The surface this nanobody covers on archaeal CutA, a divalent-cation tolerance protein, spans helices, strands and loops, with aromatic and aliphatic side chains lying among several acidic ones.

Target sequence: MYNIAVVTTTLPGNLSDNDVMKFRSSPIEQGLCACSQSQRIDSSYMWKGELQHDAEWSITLKTTLSKLEHLITYLDEAHPYDVPQIVYNKETTTQAYYSWMLETLVD

Starting nanobody: EVQLVESGGGVVQPGGSLRLSCAASGFRKRPIILYWYRQAAGIERELIASITFFGTKYYVDSVKGRFTISRDNSENTMYLQMNSLRAEDTGLYYCAAKSVRQGGHQEIYWGQGTLVTVSS

Modelled complex:
């Protein structure tokens, strides 16, 4: 099976498309992920006992299992939130996509 | 404790220059947006410039080309370079910072203000 890591994080919805592009591009430029994607989402969460509703950006990053720890460390350091969402799963993909990802993330 | 401290205000003649500083402390992470507001007597505060964590800048039309917002490599200090000052630039200048707390909650913090007086 061809397994990869998929990491999800968020950014505030009031950031511009350009700000979000800079954020999702940086880990690719550093060789930490092969692909990143963003989309606008609506979020609900509790803050000091009160239900909150905000617009956010969802950011999905795809990398190899060997790069996952470095990517997570990078995100934790680079992320502007006090406690960022950093949620990740192992996902199965096709041979061609897996091979492309390995070639893209040459050490 | 989060604190924002402005400095660099003063009295200057029309056409002159001043550089304002905002020192930020007590933030767990660097703020996502830093702002300069100004308040003239009898008027509500006006956003005049901002800079995001990613470097995107905004200026209100009345200061474009005359004011420059920046932040240094330490990311704990923001600056506003004010050139070609006019009488209408007189006011109390506040820095403000937006941070993102646990769960994504955004909060805004304010400085005390620094007075800029442009008079001949």

At the start, the binder's CDR1 lies against the target loop around Pro80, CDR2 meets the helix carrying target Asp19, and CDR3 reaches from target Asp82 to Tyr45 and Trp47. All structures and binding outcomes here are computed, not measured. Each mutant is made from the parent sequence, the best design so far, and compared with it.

## Mutant 1

What do K29Y/R30L/Q106T do to the starting design?

Prediction: Computed affinity falls sharply. In the parent, binder Lys29 hydrogen-bonds to the backbone of target Asp76, His79 and Tyr81, binder Arg30 grazes target Pro80, and binder Gln106 bonds to target Asn14. The mutant cannot be placed reliably, so its contacts are unknown.

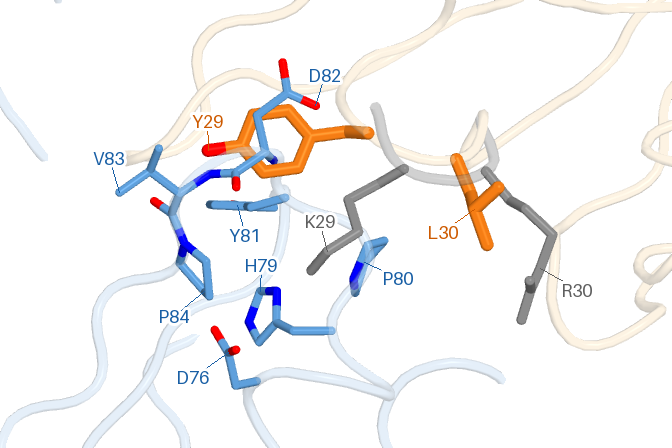
K29Y/R30L laid onto the parent's pose, with old side chains gray, new ones orange, and target residues including Asp76, Pro80 and Tyr81 blue. The close-ups each come from a single predicted structure, whose polar contacts are dashed; the text follows the consensus of the predictions, so the two can differ.

## Mutant 2

How do R28K/T52S/H105N, one replacement in each CDR, fare?

Prediction: The calculation strongly disfavors them and finds no dependable pose. Binder Arg28, Thr52 and His105 originally hydrogen-bond to target Asp82, Asp19 and Trp47, respectively. The new side chains remain polar, but similar chemistry need not preserve reach or shape.

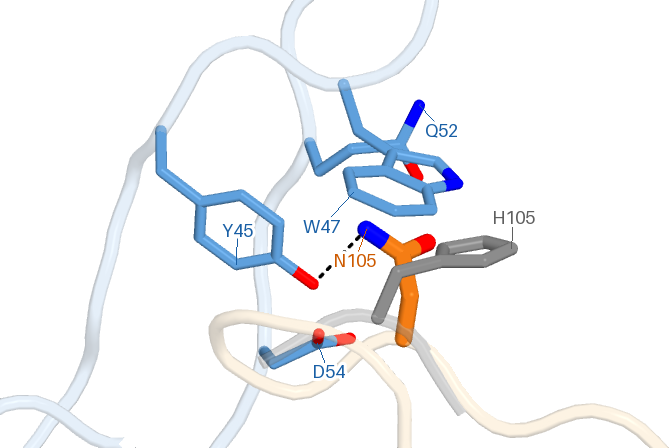
H105N beside target Tyr45, Trp47, Gln52 and Asp54.

## Mutant 3

What follows from R30P/R101Y/Q102I?

Prediction: This mutant is predicted to bind more tightly and becomes the parent sequence. In CDR3, Tyr101 gives up arginine's salt bridge to target Asp82, but packs against target Trp47, Asp82 and Val83 and pairs its backbone with the latter two. Binder Ile102 keeps glutamine's contacts with target Trp47 and Val83, while binder Pro30 stays peripheral. Less polar side chains plausibly suit this patch.

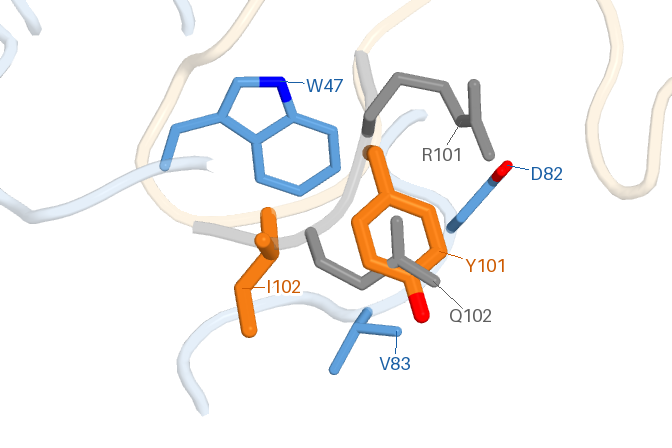
R101Y/Q102I with target Trp47, Asp82 and Val83.

## Mutant 4

Where do T56K/G103M/G104R/Q106H take the new parent?

Prediction: Much weaker binding is predicted, with no trustworthy pose. In the parent, binder Thr56 bonds to target Asp19 and the binder's Gly103 backbone to target Tyr45, while its Gly104 and Gln106 hardly make contact. Two long side chains in place of glycines may crowd CDR3.

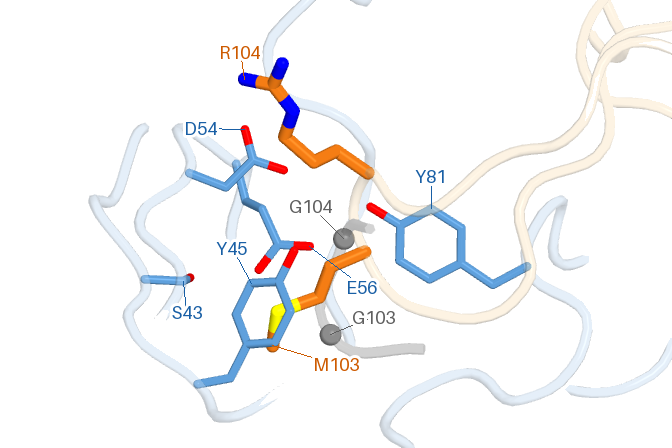
G103M/G104R near target Tyr45, Asp54, Glu56 and Tyr81.

## Mutant 5

R28T/K29S/G104S introduce small hydroxyl side chains. What is the effect?

Prediction: Modelled affinity decreases greatly. Binder Thr28 loses arginine's hydrogen bond to target Asp82, and binder Ser29 trades lysine's bonds to the target backbone for bonds with Asp82. Binder Ser104 gains bonds to target Tyr45 and Asp54. This mix of gains and losses does not readily explain so large a drop.

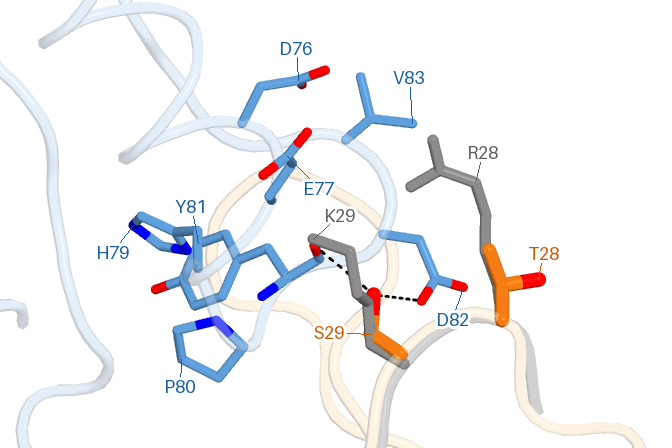
R28T/K29S beside target Asp76, Pro80 and Asp82.

## Mutant 6

Do F53M/V100E/G103A/Q106D help or hurt?

Prediction: The mutant is predicted to bind worse. Binder Met53 still touches target Pro80, and binder Glu100 adds contact with target Pro12. However, binder Ala103 loses the backbone bond to target Tyr45, and binder Ile32 leaves target Leu15. The added acids, Glu100 and Asp106, may also be unwelcome near an acidic surface.

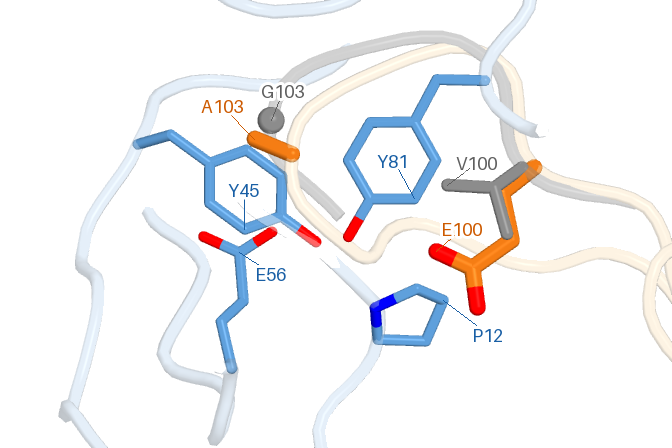
V100E/G103A with target Pro12, Tyr45, Glu56 and Tyr81.

## Mutant 7

What about R28V/Y101K/I102Q?

Prediction: Computed affinity is essentially unchanged, and the parent stays. Binder Val28 touches target Asp82 without arginine's hydrogen bond, and binder Gln102 loses contact with target Trp47. Binder Lys101 exchanges backbone pairing for a salt bridge to target Asp82, which may compensate.

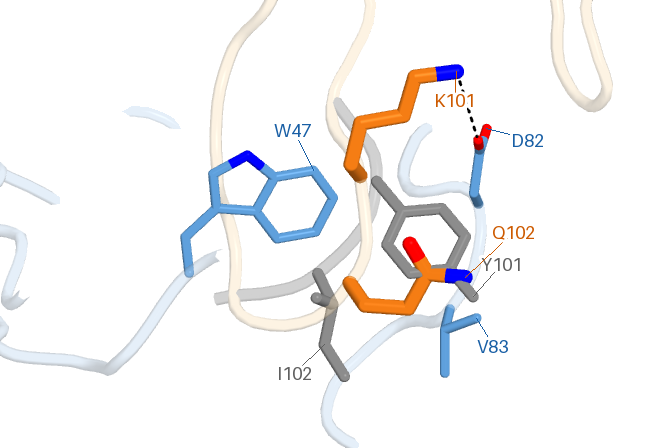
Y101K/I102Q beside target Trp47, Asp82 and Val83.

## Mutant 8

How does the calculation judge R28I/I32R/G103A?

Prediction: They are heavily disfavored, and no convincing pose emerges. The parent's Ile32 rests on target Pro12, Leu15 and Pro80, a nonpolar patch that probably suits arginine poorly. Binder Arg28 and Gly103, both hydrogen-bonded in the parent, change too, so the cause is not isolated.

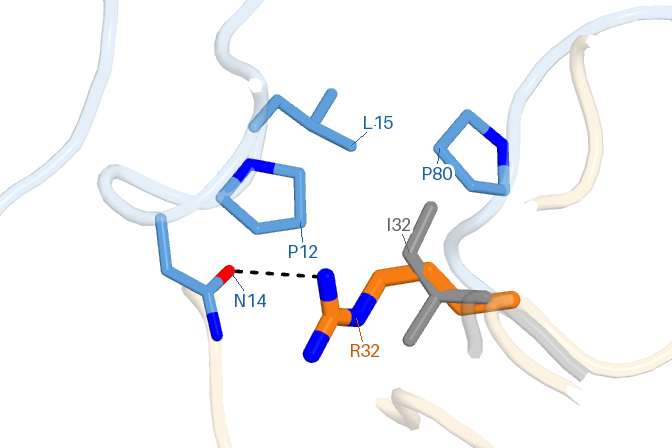
I32R among target Pro12, Asn14, Leu15 and Pro80.

## Mutant 9

What comes of F54L/V100Y/G103N?

Prediction: The mutant is expected to bind about as well as the parent, which is retained. Binder Leu54 loses phenylalanine's contacts with target Leu15 and Phe23. In CDR3, Tyr100 adds contact with target Pro12 and a bond to target Asn14, and Asn103 lies against target Tyr45. Gains and losses may cancel.

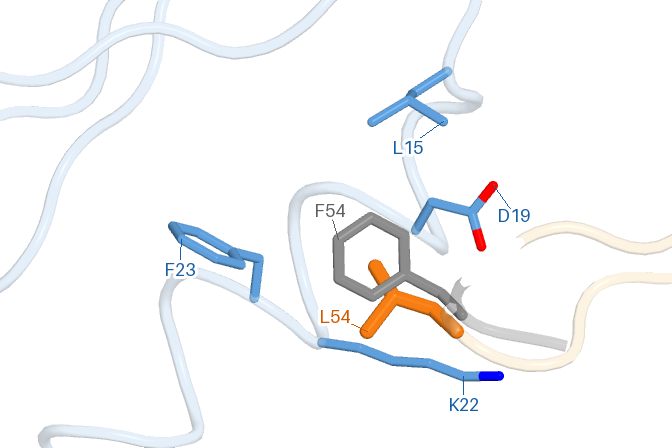
F54L with target Leu15, Asp19, Lys22 and Phe23.

## Mutant 10

How do R28K/F54I/G103P/H105Q compare with the parent?

Prediction: Far worse binding is predicted, and the pose is uncertain. The parent's Gly103 and His105 both bond through their backbones to target Tyr45. Proline restricts the backbone and lacks an amide hydrogen, so it may distort this stretch, though the other replacements could contribute.

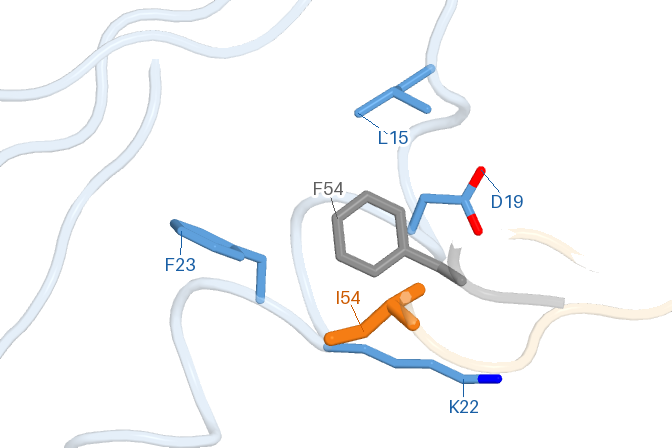
F54I near target Leu15, Asp19, Lys22 and Phe23.

## Mutant 11

What happens with F54V/S99R/G104S/H105Q?

Prediction: Computed affinity increases, and all four replacements are carried forward. Binder Arg99 forms a salt bridge with target Asp82 where serine had no stable contact. Binder Ser104 bonds to target Asp54, and binder Gln105 to target Tyr45 and Gln52, giving up histidine's bond to target Trp47. Binder Val54 keeps contact with target Asp19 and Phe23. The new polar pairings may together account for the gain.

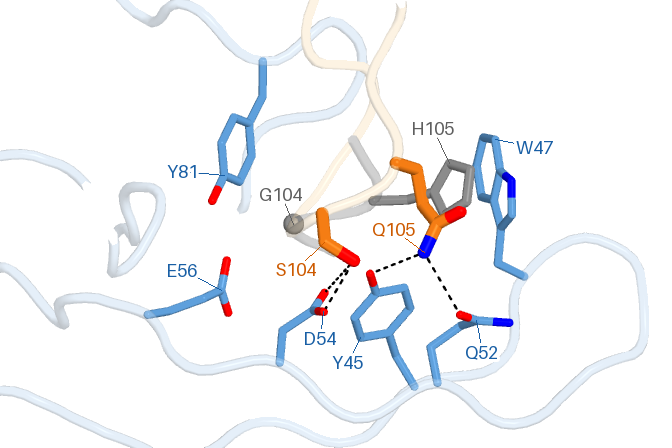
G104S/H105Q with target Tyr45, Trp47, Gln52 and Asp54.

## Mutant 12

Which way do K29S/I32L/F53W move the design?

Prediction: The calculation favors this mutant, making it the parent sequence. Binder Trp53 keeps phenylalanine's contacts with target Leu15, Phe23 and Pro80, reaches target Leu11 and bonds to the backbone of target Ala78. Its larger ring, which carries a hydrogen-bond donor, may fit better. Binder Leu32 preserves isoleucine's packing, while binder Ser29 trades lysine's bonds with target Asp76 and Tyr81 for bonds with target Pro80 and Asp82.

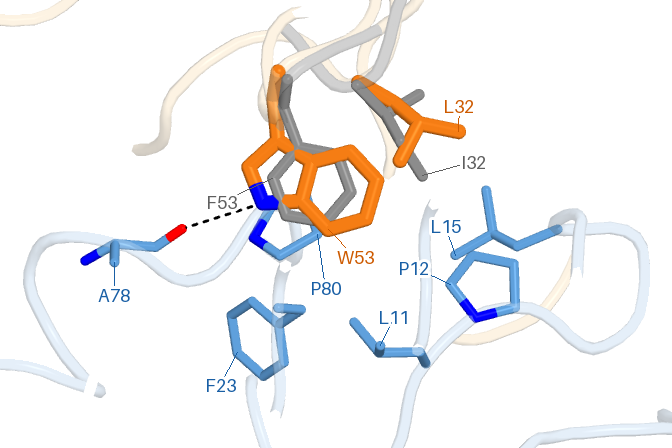
I32L/F53W among target Leu11, Leu15, Phe23, Ala78 and Pro80.

## Mutant 13

What should we expect of P30T/W53M/T56D/Y101I?

Prediction: The mutant is predicted to bind far more weakly and has no reliable pose. The binder gives up two well-packed rings, Trp53 by target Phe23 and Tyr101 by target Trp47. It also puts an acid at position 56, where threonine bonded to target Asp19, possibly causing repulsion.

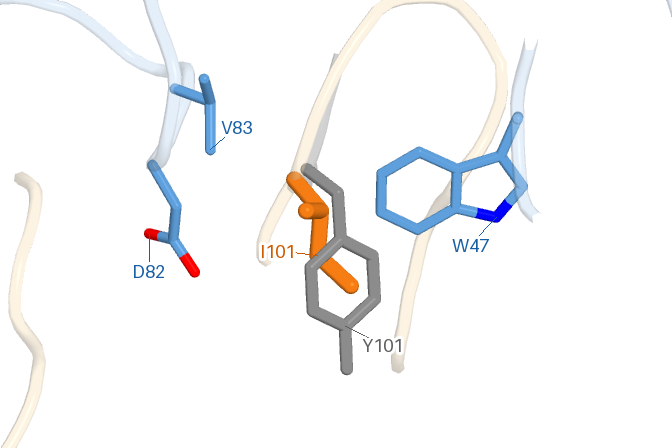
Y101I beside target Trp47, Asp82 and Val83.

## Mutant 14

How does the design respond to S29D/V54A/Y101A?

Prediction: Modelled affinity drops steeply, and the binder sits differently. Its Asp29 bonds to target Gln30 and Tyr74 instead of Pro80 and Asp82. The alanines make only backbone bonds, to target Asp19 and Asp82, suggesting that the lost side-chain packing helped hold the parent in place.

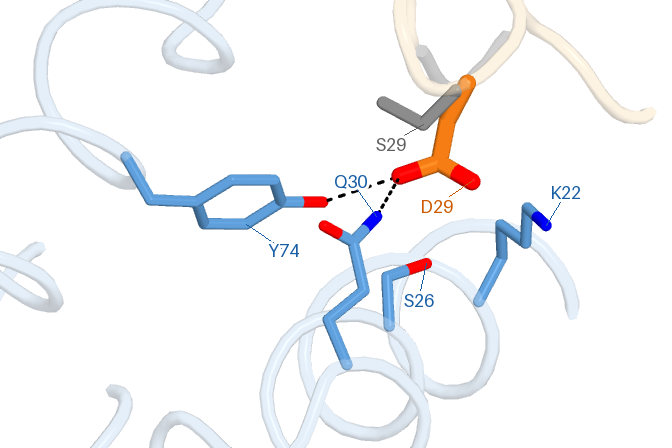
S29D near target Gln30 and Tyr74, with the parent laid onto the mutant's pose.

## Mutant 15

What is the result of S29M/L32P/S104N?

Prediction: The calculation strongly disfavors it. Binder Met29 touches target Glu77 and His79 but lacks serine's hydrogen bonds. Binder Pro32 keeps target Pro80 while losing Pro12 and Leu15. Since binder Asn104 still bonds to target Asp54, CDR1 is the likelier source of the loss.

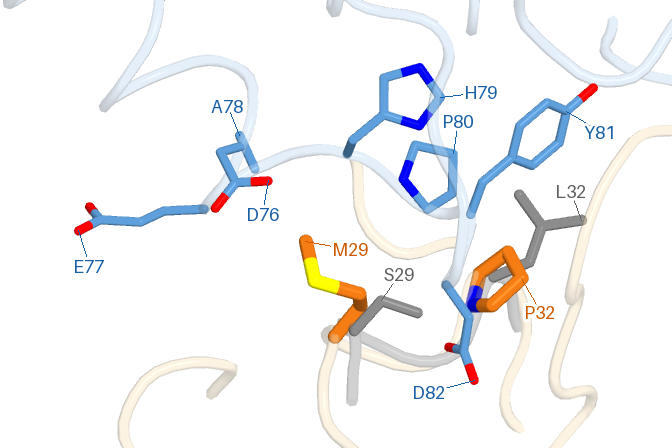
S29M/L32P with target Glu77, His79, Pro80 and Asp82.

## Mutant 16

Are S29R/P30A/L32R a gain or a loss for CDR1?

Prediction: The mutant is predicted to bind much worse, although binder Arg29 gains a salt bridge to target Asp76. Binder Ala30 makes no lasting contact, binder Arg32 loses target Pro12 and Leu15, and binder Trp53 loses target Leu11 and Phe23. Lost nonpolar packing seems to outweigh the new charge pair.

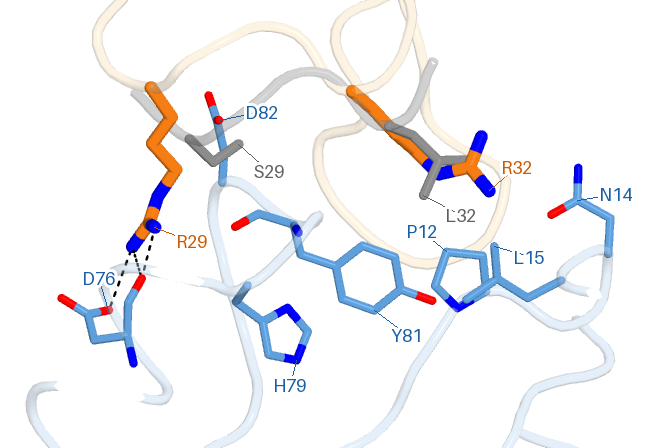
S29R/L32R near target Pro12, Leu15, Asp76 and Tyr81.

## What this target wants

The best design is mutant 12, predicted to bind far more tightly than the start, with a confidently modelled interface. It carries K29S/R30P/I32L/F53W/F54V/S99R/R101Y/Q102I/G104S/H105Q.

Final sequence: EVQLVESGGGVVQPGGSLRLSCAASGFRSPPLILYWYRQAAGIERELIASITWVGTKYYVDSVKGRFTISRDNSENTMYLQMNSLRAEDTGLYYCAAKRVYIGSQQEIYWGQGTLVTVSS

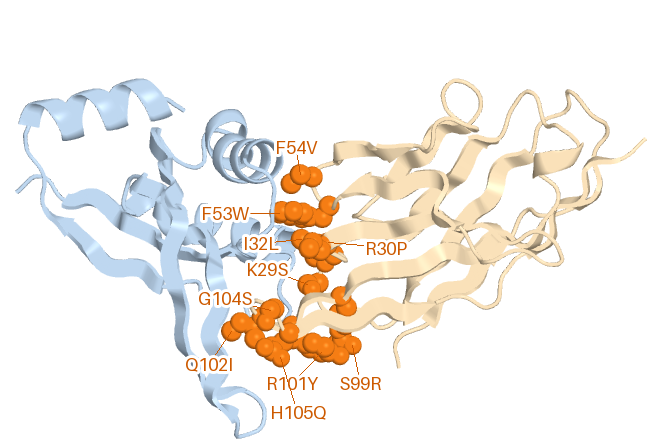
The final complex, with the target pale blue, the binder pale orange and side chains that differ from the start as orange spheres.

Because replacements came in groups, individual preferences are inferences. The predictions favor covering the target's nonpolar patch around Leu15, Phe23 and Pro80 with leucine or isoleucine at binder position 32 and a large aromatic at 53, flanked by a hydrophobic residue at 54. In CDR3 they favor Val100, Tyr101 and Ile102 against target Trp47 and Tyr81, with backbone pairing to target Asp82 and Val83.

Around this packing, they favor matched polar partners: binder Ser29 and Arg99 for target Asp82, binder Thr56 for target Asp19, binder Ser104 for target Asp54, and binder Gln105 for target Tyr45 and Gln52. Context matters, since K29S, G104S and H105Q each appear in both favored and disfavored mutants.

The predictions argue against arginine or proline at binder position 32, added acids, and trimming positions 54 and 101 together to alanine. Glycine looks safest at 103, although one mutant tolerates asparagine there.